# Mutating a minibinder against an ACT domain-containing protein

The target is an ACT domain-containing protein from an Armatimonadota bacterium.

Target sequence: MTDRTSIETARGISGVEVSLGHALVVVSGLSEEAWGQRMLEALGALKDADHSIDFLKVSSSGFSFVVPESQASSARDALCAAGFDAVVKEGRAILIVRAPNIRDESGLVARIAQLVVRSGATIEQVGDMHSSVQVVVEAAKVERAASVLRDCIGMVEIL

Starting minibinder: SLFRKFMASFLDRIAGLDLTLRIPNQLGTPFEVSQNGVSLKARVPDGNPDAVQLFAKNPGEPELEFIIESDDEDELMEQAQKIIEVLKAAQ

A model of the two together, with the target as the first chain:
């Protein structure tokens, strides 16, 4: 049995929340030349269309971000009008995995990702916060992923 | 502005990396990138709109640490490149 008397070792996952009703917007076709300027132009187009984007995932194919489903078409249209390729993936959910010492436990984010993948969900996005990790998955898979993570609440072995 | 020029150049260098970009004041200051416990944050300092401050966090460190305040884009990017190399290694 793992000893849970150490403050650092006792502070794994403390809670899991599920947020439904999201869509993922995936932006591609950015020129490799001046990629950063094009990305700033895309973000500007979203701001000009009153879409507030808090964070987004950068990847090899471009970038992606999450919006409420009710806003997804407007966000895509603003991007397309500005000359970007944008695709909407509906039926997404956000797992919000709370861990008070996430920044002190360097392997914890990787372990959370492993658990989500083992549950059968595809990770669309992962975002680190000071006290939480946000993982975007298909809504159809989110309950199984949440269940797997909730089974780990308070377990030191996650480290 | 220097901040916007730095941000565009920085974004060019992280193209293709798998990371989170936070822009809480969308196109304004600050911005932050993070992945696997490594972070870089850039902001415009209060009272000095022609400069940029950089902060970074390496794996295993609890907090962002101040790195530099500069009005020279090349100097800023030299420091940011060190963190970009850590981000690449963590991919």
């Amino acid at each position: 049995m793992t000893d849970r008397t150490s403050i650092e070792t006792a502070r794994g996952i403390s809670g899991v929340e599920v947020s439904l009703g999201h869509a993922l917007v995936v932006v591609s076709g950015l020129s490799e030349e001046a990629w950063g300027q094009r990305m700033l132009e895309a973000l500007g187009a979203l701001k000009d269309a009153d879409h507030s984007i808090d964070f987004l995932k950068v990847s090899s194919s471009g970038f992606s971000f999450v919006v409420p489903e009710s806003q997804a078409s407007s966000a895509r249209d603003a991007l397309c009008a500005a000359g970007f390729d944008a695709v909407v993936k509906e039926g997404r959910a956000i797992l919000i995995v709370r861990a008070p010492n996430i920044r002190d436990e360097s392997g914890l984010v990787a372990r959370i990702a492993q658990l989500v993948v083992r549950s059968g969900a595809t990770i669309e996005q992962v975002g680190d916060m000071h006290s939480s990790v946000q993982v975007v998955v298909e809504a159809a898979k989110v309950e199984r992923a949440a269940s797997v993570l909730r089974d780990c609440i308070g377990m030191v072995e996650i480290l | 502005s220097l901040f916007r020029k730095f941000m565009a150049s920085f974004l060019d260098r992280i193209a293709g990396l798998d990371l989170t970009l936070r822009i809480p004041n969308q196109l304004g200051t600050p911005f932050e990138v993070s992945q696997n416990g490594v972070s870089l944050k850039a902001r415009v300092p209060d009272g000095n709109p022609d400069a940029v401050q950089l902060f970074a966090k390496n794996p295993g460190e609890p907090e962002l640490e101040f790195i530099i305040e500069s009005d020279d884009e090349d100097e800023l990017m030299e420091q940011a490149q060190k963190i970009i190399e850590v981000l690449k290694a963590a991919q």

Every structure and every change in binding described here is a computed prediction, not a measurement.

## Design 1: L17E and I23Y

Q: In the binder, Leu17 grazes target Val58 and Ser59, while Ile23 makes a backbone hydrogen bond with target Asp54. Are L17E and I23Y likely to harm binding?

A: No, they are likely neutral, and the starting design remains the incumbent. Glu17 stays peripheral. Tyr23 keeps the bond, which needs no particular side chain, and also packs against Asp54.

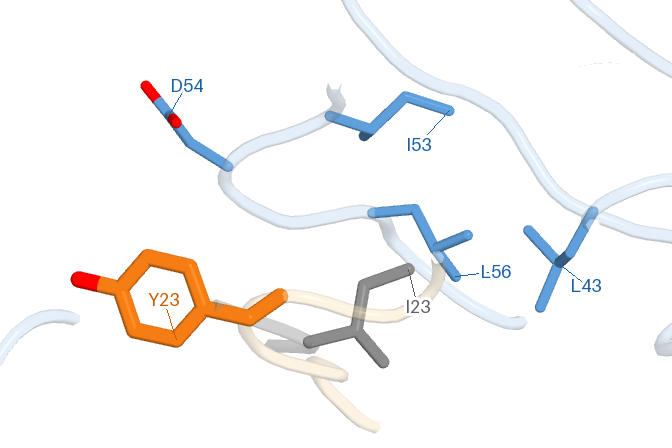
I23Y near target Leu43, Ile53, Asp54 and Leu56, with the old side chain gray, the new one orange and target residues blue. Dashes in these pictures mark polar contacts in a single prediction; the discussion ignores those that don't recur across predictions.

## Design 2: L11A, D12G and T20N

Q: Binder Leu11 rests against target Trp35, Gly36, Met39 and Leu40. Asp12 hydrogen-bonds to the backbone of Trp35 and Gly36, and Thr20 lies on target Phe55. Do L11A, D12G and T20N compromise predicted binding?

A: Yes, severely, and the complex can no longer be modelled reliably. Alanine probably leaves a hydrophobic gap, and glycine has no side chain to hydrogen-bond with, but the three effects cannot be separated.

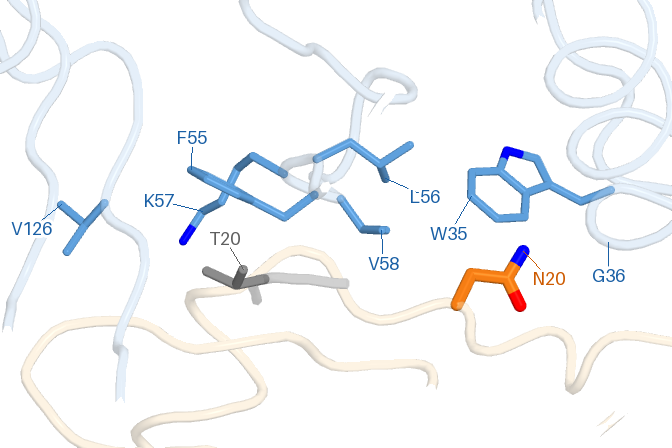
T20N laid onto the earlier design's pose, near target Phe55, Leu56, Lys57 and Val58.

## Design 3: A15R and K57R

Q: Binder Ala15 sits against target Trp35, and the binder's Lys57 just brushes target Arg103. Do A15R and K57R impair predicted binding?

A: No, they improve it, and this design becomes the incumbent. Arg15 still lies against Trp35 and now forms a salt bridge with target Glu32. Arg57 makes no lasting contact, so the new charge pair is the likelier explanation.

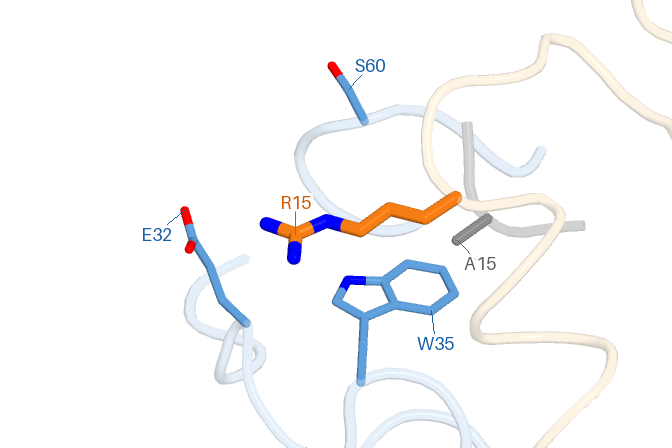
A15R beside target Glu32, Trp35 and Ser60.

## Design 4: L21K and I23L

Q: Binder Leu21 pairs its backbone with target Leu56 and packs against Leu56 and Val58. Ile23 touches target Leu43 and bonds to Asp54. Would you keep L21K with I23L, or drop it?

A: Drop it; predicted binding suffers badly, and no dependable pose emerges. Position 23 has already accepted tyrosine, so suspicion falls on Lys21, which would bring a charge into a hydrophobic contact.

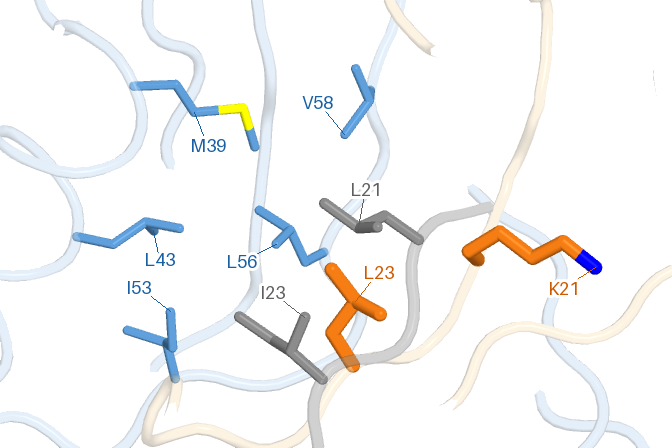
L21K and I23L with target Met39, Leu43, Ile53, Leu56 and Val58.

## Design 5: R4L, R13K and V86K

Q: Binder Arg4 makes only glancing contact with target Leu40, while Arg13 and Val86 have no stable partner on the target. Are R4L, R13K and V86K likely to be harmful?

A: No, they are likely beneficial, and all three carry forward in the new incumbent. Leu4 still only skims Leu40 and neither lysine engages the target. Binder Ala8 now settles against Leu40, but the contacts do not reveal which mutation helps.

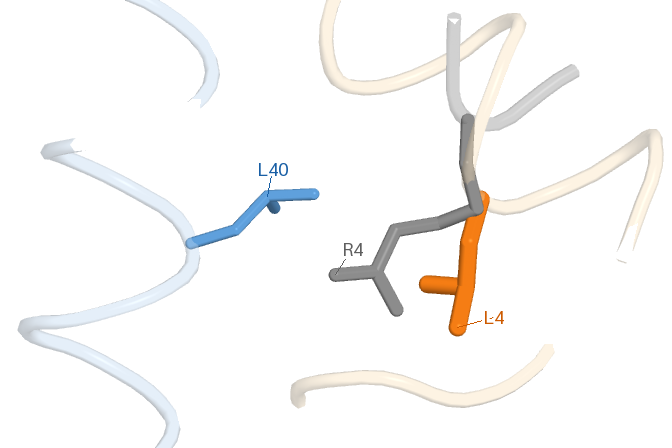
R4L next to target Leu40.

## Design 6: P24L and P62E

Q: Binder Pro24 lightly touches target Asp54, and the backbone of Pro62 hydrogen-bonds to target Arg103. Do P24L and P62E compromise predicted binding relative to the incumbent?

A: Yes, they do. Glu62 gains a salt bridge with Arg103, but Leu24 makes no lasting contact and neighboring Ile23 loses its backbone bond to Asp54. Prolines restrict backbone motion, so replacing them may loosen the loops at a cost the salt bridge cannot repay.

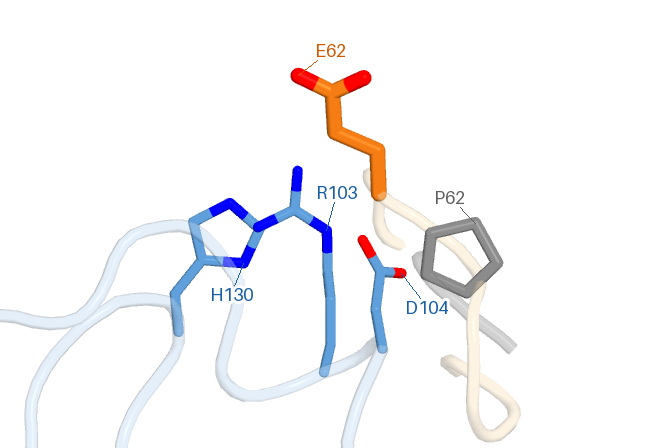
P62E near target Arg103, Asp104 and His130.

## Design 7: Q26E and P62E

Q: Binder Gln26 hydrogen-bonds to the backbone of target His51 and touches Ser52, while Pro62 has its bond to Arg103. Do Q26E and P62E impair predicted binding?

A: Yes, it is impaired. Glu26 only grazes target Lys47, and this time Glu62 hardly reaches Arg103. Glutamate lacks glutamine's hydrogen-bond-donating amide, which may explain the lost His51 bond. However, P62E features in both this setback and the previous one, so either mutation could be responsible.

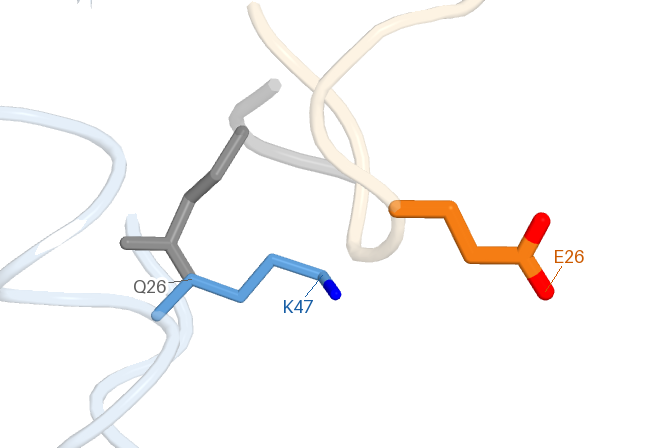
Q26E near target Lys47, with the old binder laid onto the new pose.

## Design 8: R15E, L17I and E63I

Q: Binder Arg15 contacts target Trp35 and forms the salt bridge with Glu32. Leu17 skims target Val58 through Ser60, and Glu63 skims Arg103. Would you keep R15E, L17I and E63I, or drop them?

A: Drop them; predicted binding falls sharply. Ile17 stays marginal and Ile63 has no stable contact. Glu15 still lies against Trp35, but puts a negative charge beside Glu32. Turning attraction into repulsion is the most plausible cause.

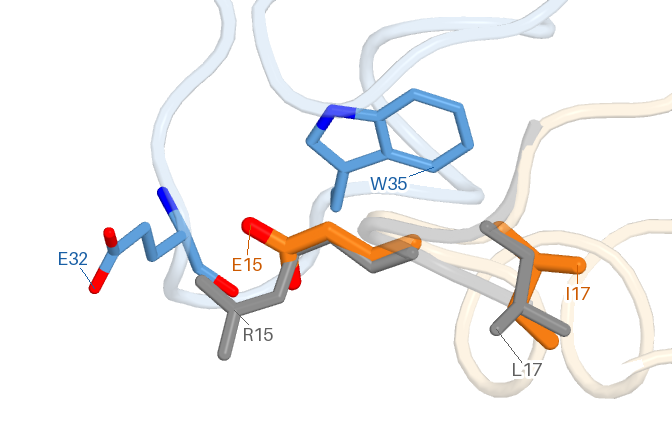
R15E and L17I with target Glu32 and Trp35.

## Design 9: K5R and L19Y

Q: Binder Lys5 has no regular target contact, whereas Leu19 packs against target Val58 and pairs with its backbone. Are K5R and L19Y likely to harm binding?

A: No, they are likely beneficial, and both join the incumbent. Arg5 stays out of the interface, while Tyr19 preserves both interactions with Val58. Next door, Thr20 packs on target Phe55 and hydrogen-bonds to target Lys57, and Arg15 gains a bond to Glu32's backbone. A few contacts fade, including Leu11's with target Met39. The larger ring may seat the strand better, though it is not tested alone.

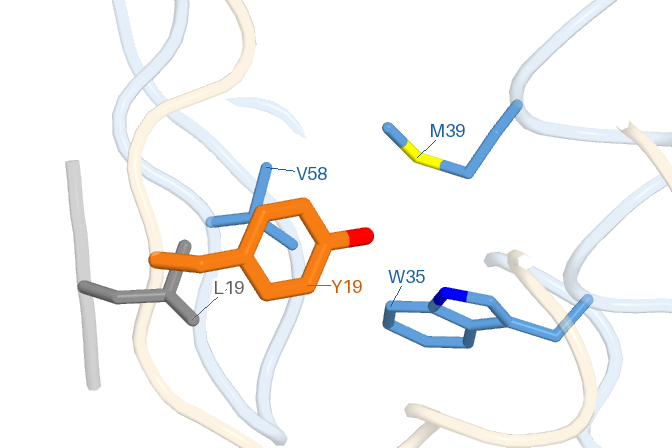
L19Y beside target Trp35, Met39 and Val58.

## Design 10: L4W and R15Y

Q: Binder Leu4 brushes target Leu40. Arg15 lies against target Glu32 and Trp35 and bonds to Glu32's backbone. Do L4W and R15Y compromise predicted binding?

A: No, they roughly match the incumbent, which stays. Trp4 packs against Leu40, while Leu11 loses that contact. Tyr15 covers Glu32 and Trp35 without the hydrogen bond. A large neutral side chain seems acceptable here, although one mutation could be offsetting the other.

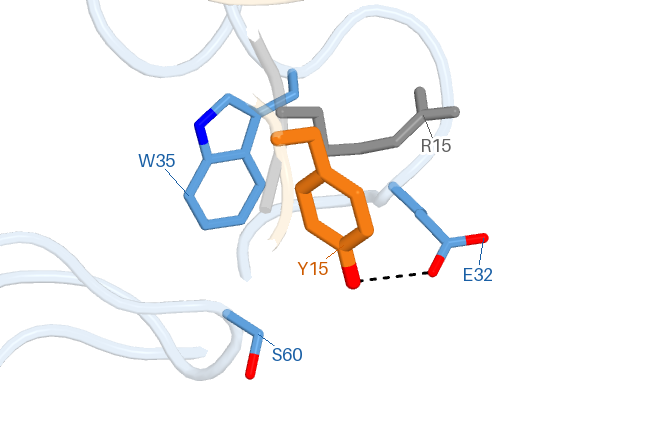
R15Y near target Glu32, Trp35 and Ser60.

## Design 11: L11R and G16Q

Q: Binder Leu11 rests on target Leu40, and Gly16 just reaches target Ser60. Do L11R and G16Q impair predicted binding?

A: Yes, drastically, leaving no trustworthy model of the complex. Arginine's charge is probably a poor fit for the nonpolar patch around Leu40. Replacing glycine could also strain the binder's loop.

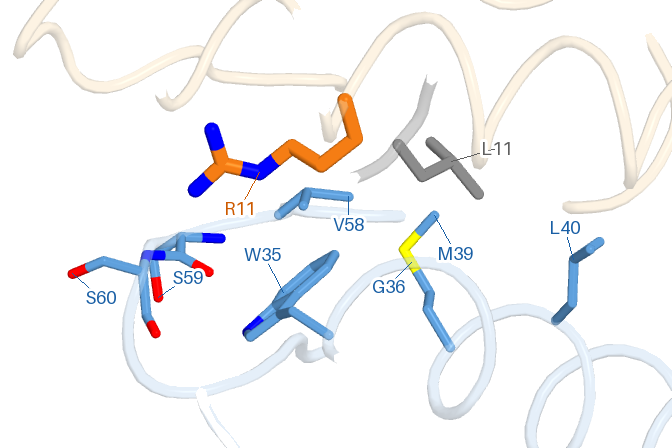
L11R among target Trp35, Gly36, Met39, Leu40 and Val58.

## Design 12: L4F and L11H

Q: Binder Leu4 and Leu11 both meet target Leu40, the first lightly and the second closely. Would you keep L4F with L11H, or drop it?

A: Drop it; binding is predicted to be far weaker. Phe4 remains marginal, while His11 loses Leu40 and only grazes target Trp35 and Gly36. Since position 4 has accommodated tryptophan, the polar histidine is the likelier problem.

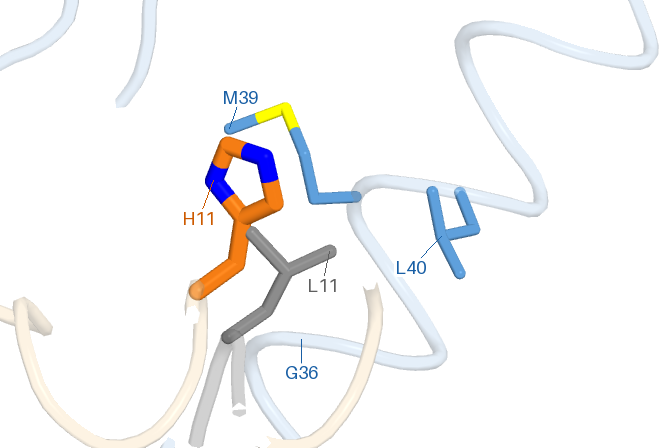
L11H near target Gly36, Met39 and Leu40.

## Design 13: D18E and R22Q

Q: Binder Asp18 skims target Val58 through Ser60. Arg22 hydrogen-bonds to the backbone of target Asp128, but sits near the similarly charged Arg103. Are D18E and R22Q likely to be harmful?

A: Yes, likely harmful. Glu18 packs against Ser59, but Gln22 loses the Asp128 bond and only brushes target Asp54, Phe55 and Met129. Arginine's reach may be worth more than relief from the nearby positive charge.

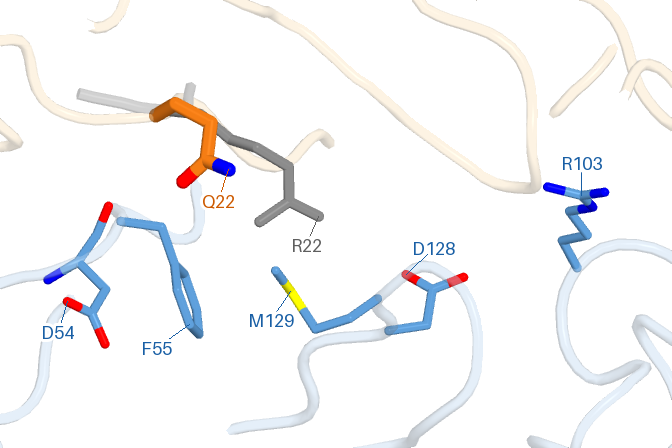
R22Q with target Asp54, Phe55, Arg103, Asp128 and Met129.

## Design 14: L11M and D12S

Q: Binder Leu11 contacts target Leu40, and Asp12 bonds to the backbone of target Trp35 and Gly36. Do L11M and D12S compromise predicted binding?

A: No, they are about level with the incumbent, which is retained. Met11 spreads over Gly36, Met39 and Leu40, and Ser12 keeps the bond to Gly36. Each seems to preserve the essential chemistry: a flexible hydrophobic chain at 11 and a small hydrogen-bonding group at 12.

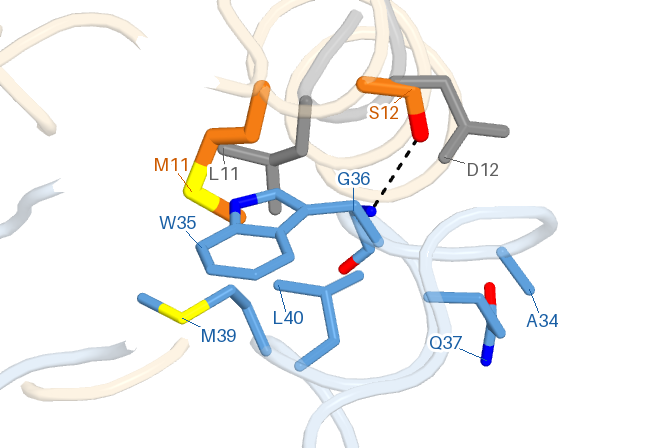
L11M and D12S against target Trp35, Gly36, Met39 and Leu40.

## Design 15: L11R and G16A

Q: The incumbent has Leu11 against target Leu40 and Gly16 at the edge of target Ser60. Do L11R and G16A impair predicted binding?

A: Yes, greatly, and the binder again finds no convincing placement. The same result with a smaller residue at 16 strengthens the case against Arg11, though both designs also remove the glycine.

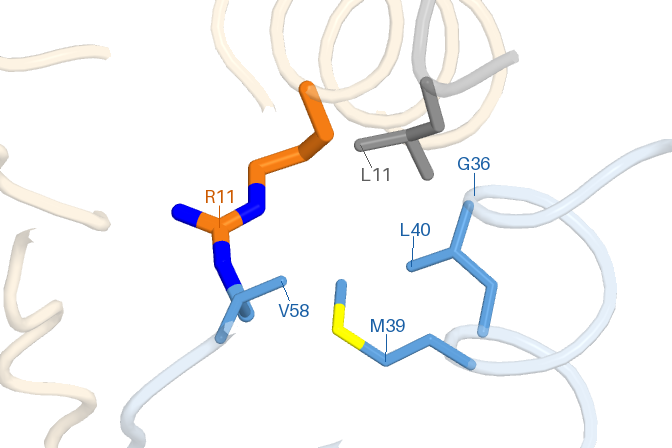
L11R beside target Gly36, Met39, Leu40 and Val58.

## Design 16: Y19L, Q26E and L64F

Q: Binder Tyr19 packs and pairs with target Val58, while Gln26 and Leu64 have no persistent target contacts in the incumbent. Would you keep Y19L, Q26E and L64F, or drop them?

A: Drop them; predicted binding suffers greatly. Leu19 still holds Val58, but Thr20 loses its bond to target Lys57, consistent with tyrosine helping to seat the strand. Glu26 grazes target Lys47, and Phe64 stays clear of the target. Earlier incumbents also had Leu19, so these modest changes do not explain so large a drop.

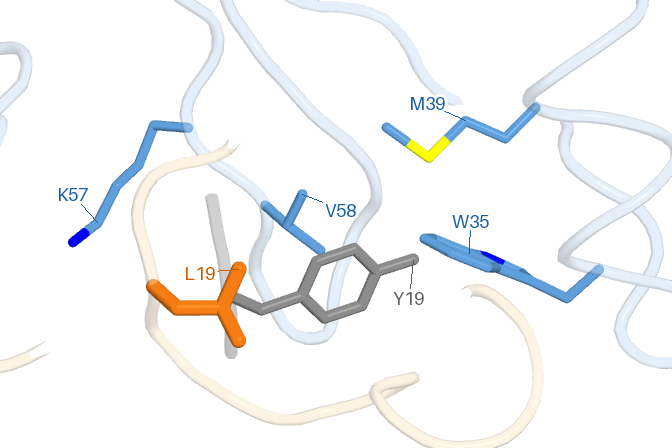
Y19L near target Trp35, Met39, Lys57 and Val58.

## The overall best design

Design 9 finishes as the incumbent, carrying R4L, K5R, R13K, A15R, L19Y, K57R and V86K. It is predicted to bind far better than the start, with a confidently modelled interface.

Final sequence: SLFLRFMASFLDKIRGLDYTLRIPNQLGTPFEVSQNGVSLKARVPDGNPDAVQLFARNPGEPELEFIIESDDEDELMEQAQKIIEKLKAAQ

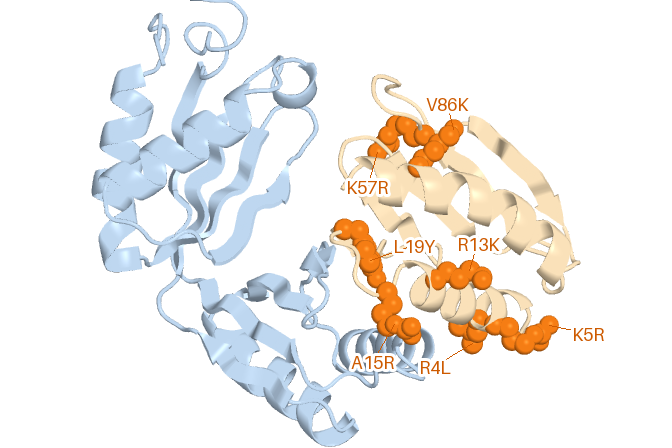
The final complex, with the target pale blue, the binder pale orange and side chains that differ from the start shown as orange spheres.

## What this target wants

The predictions favor a binder strand whose backbone, at positions 19, 21 and 23, pairs with target Val58, Leu56 and Asp54. Tyrosine is favored at 19 and leucine at 21, while 23 accepts isoleucine or tyrosine. Between them, Thr20 meets target Phe55 and Lys57, and Arg22 reaches Asp128.

On the binder's first helix, the models favor hydrophobic cover for target Leu40, supplied by Met7 and by leucine or methionine at 11. Aspartate or serine at 12 can bond to the target backbone at Gly36. Just beyond, arginine at 15 suits target Glu32 and Trp35, with tyrosine a possible alternative.

The predictions argue against small, polar or charged residues at 11, lysine at 21, and a negative charge at 15. Designs with glutamine at 22, or glutamate at 26 or 62, also fare worse. Every mutation here comes with at least one other, so each single-position preference remains an inference.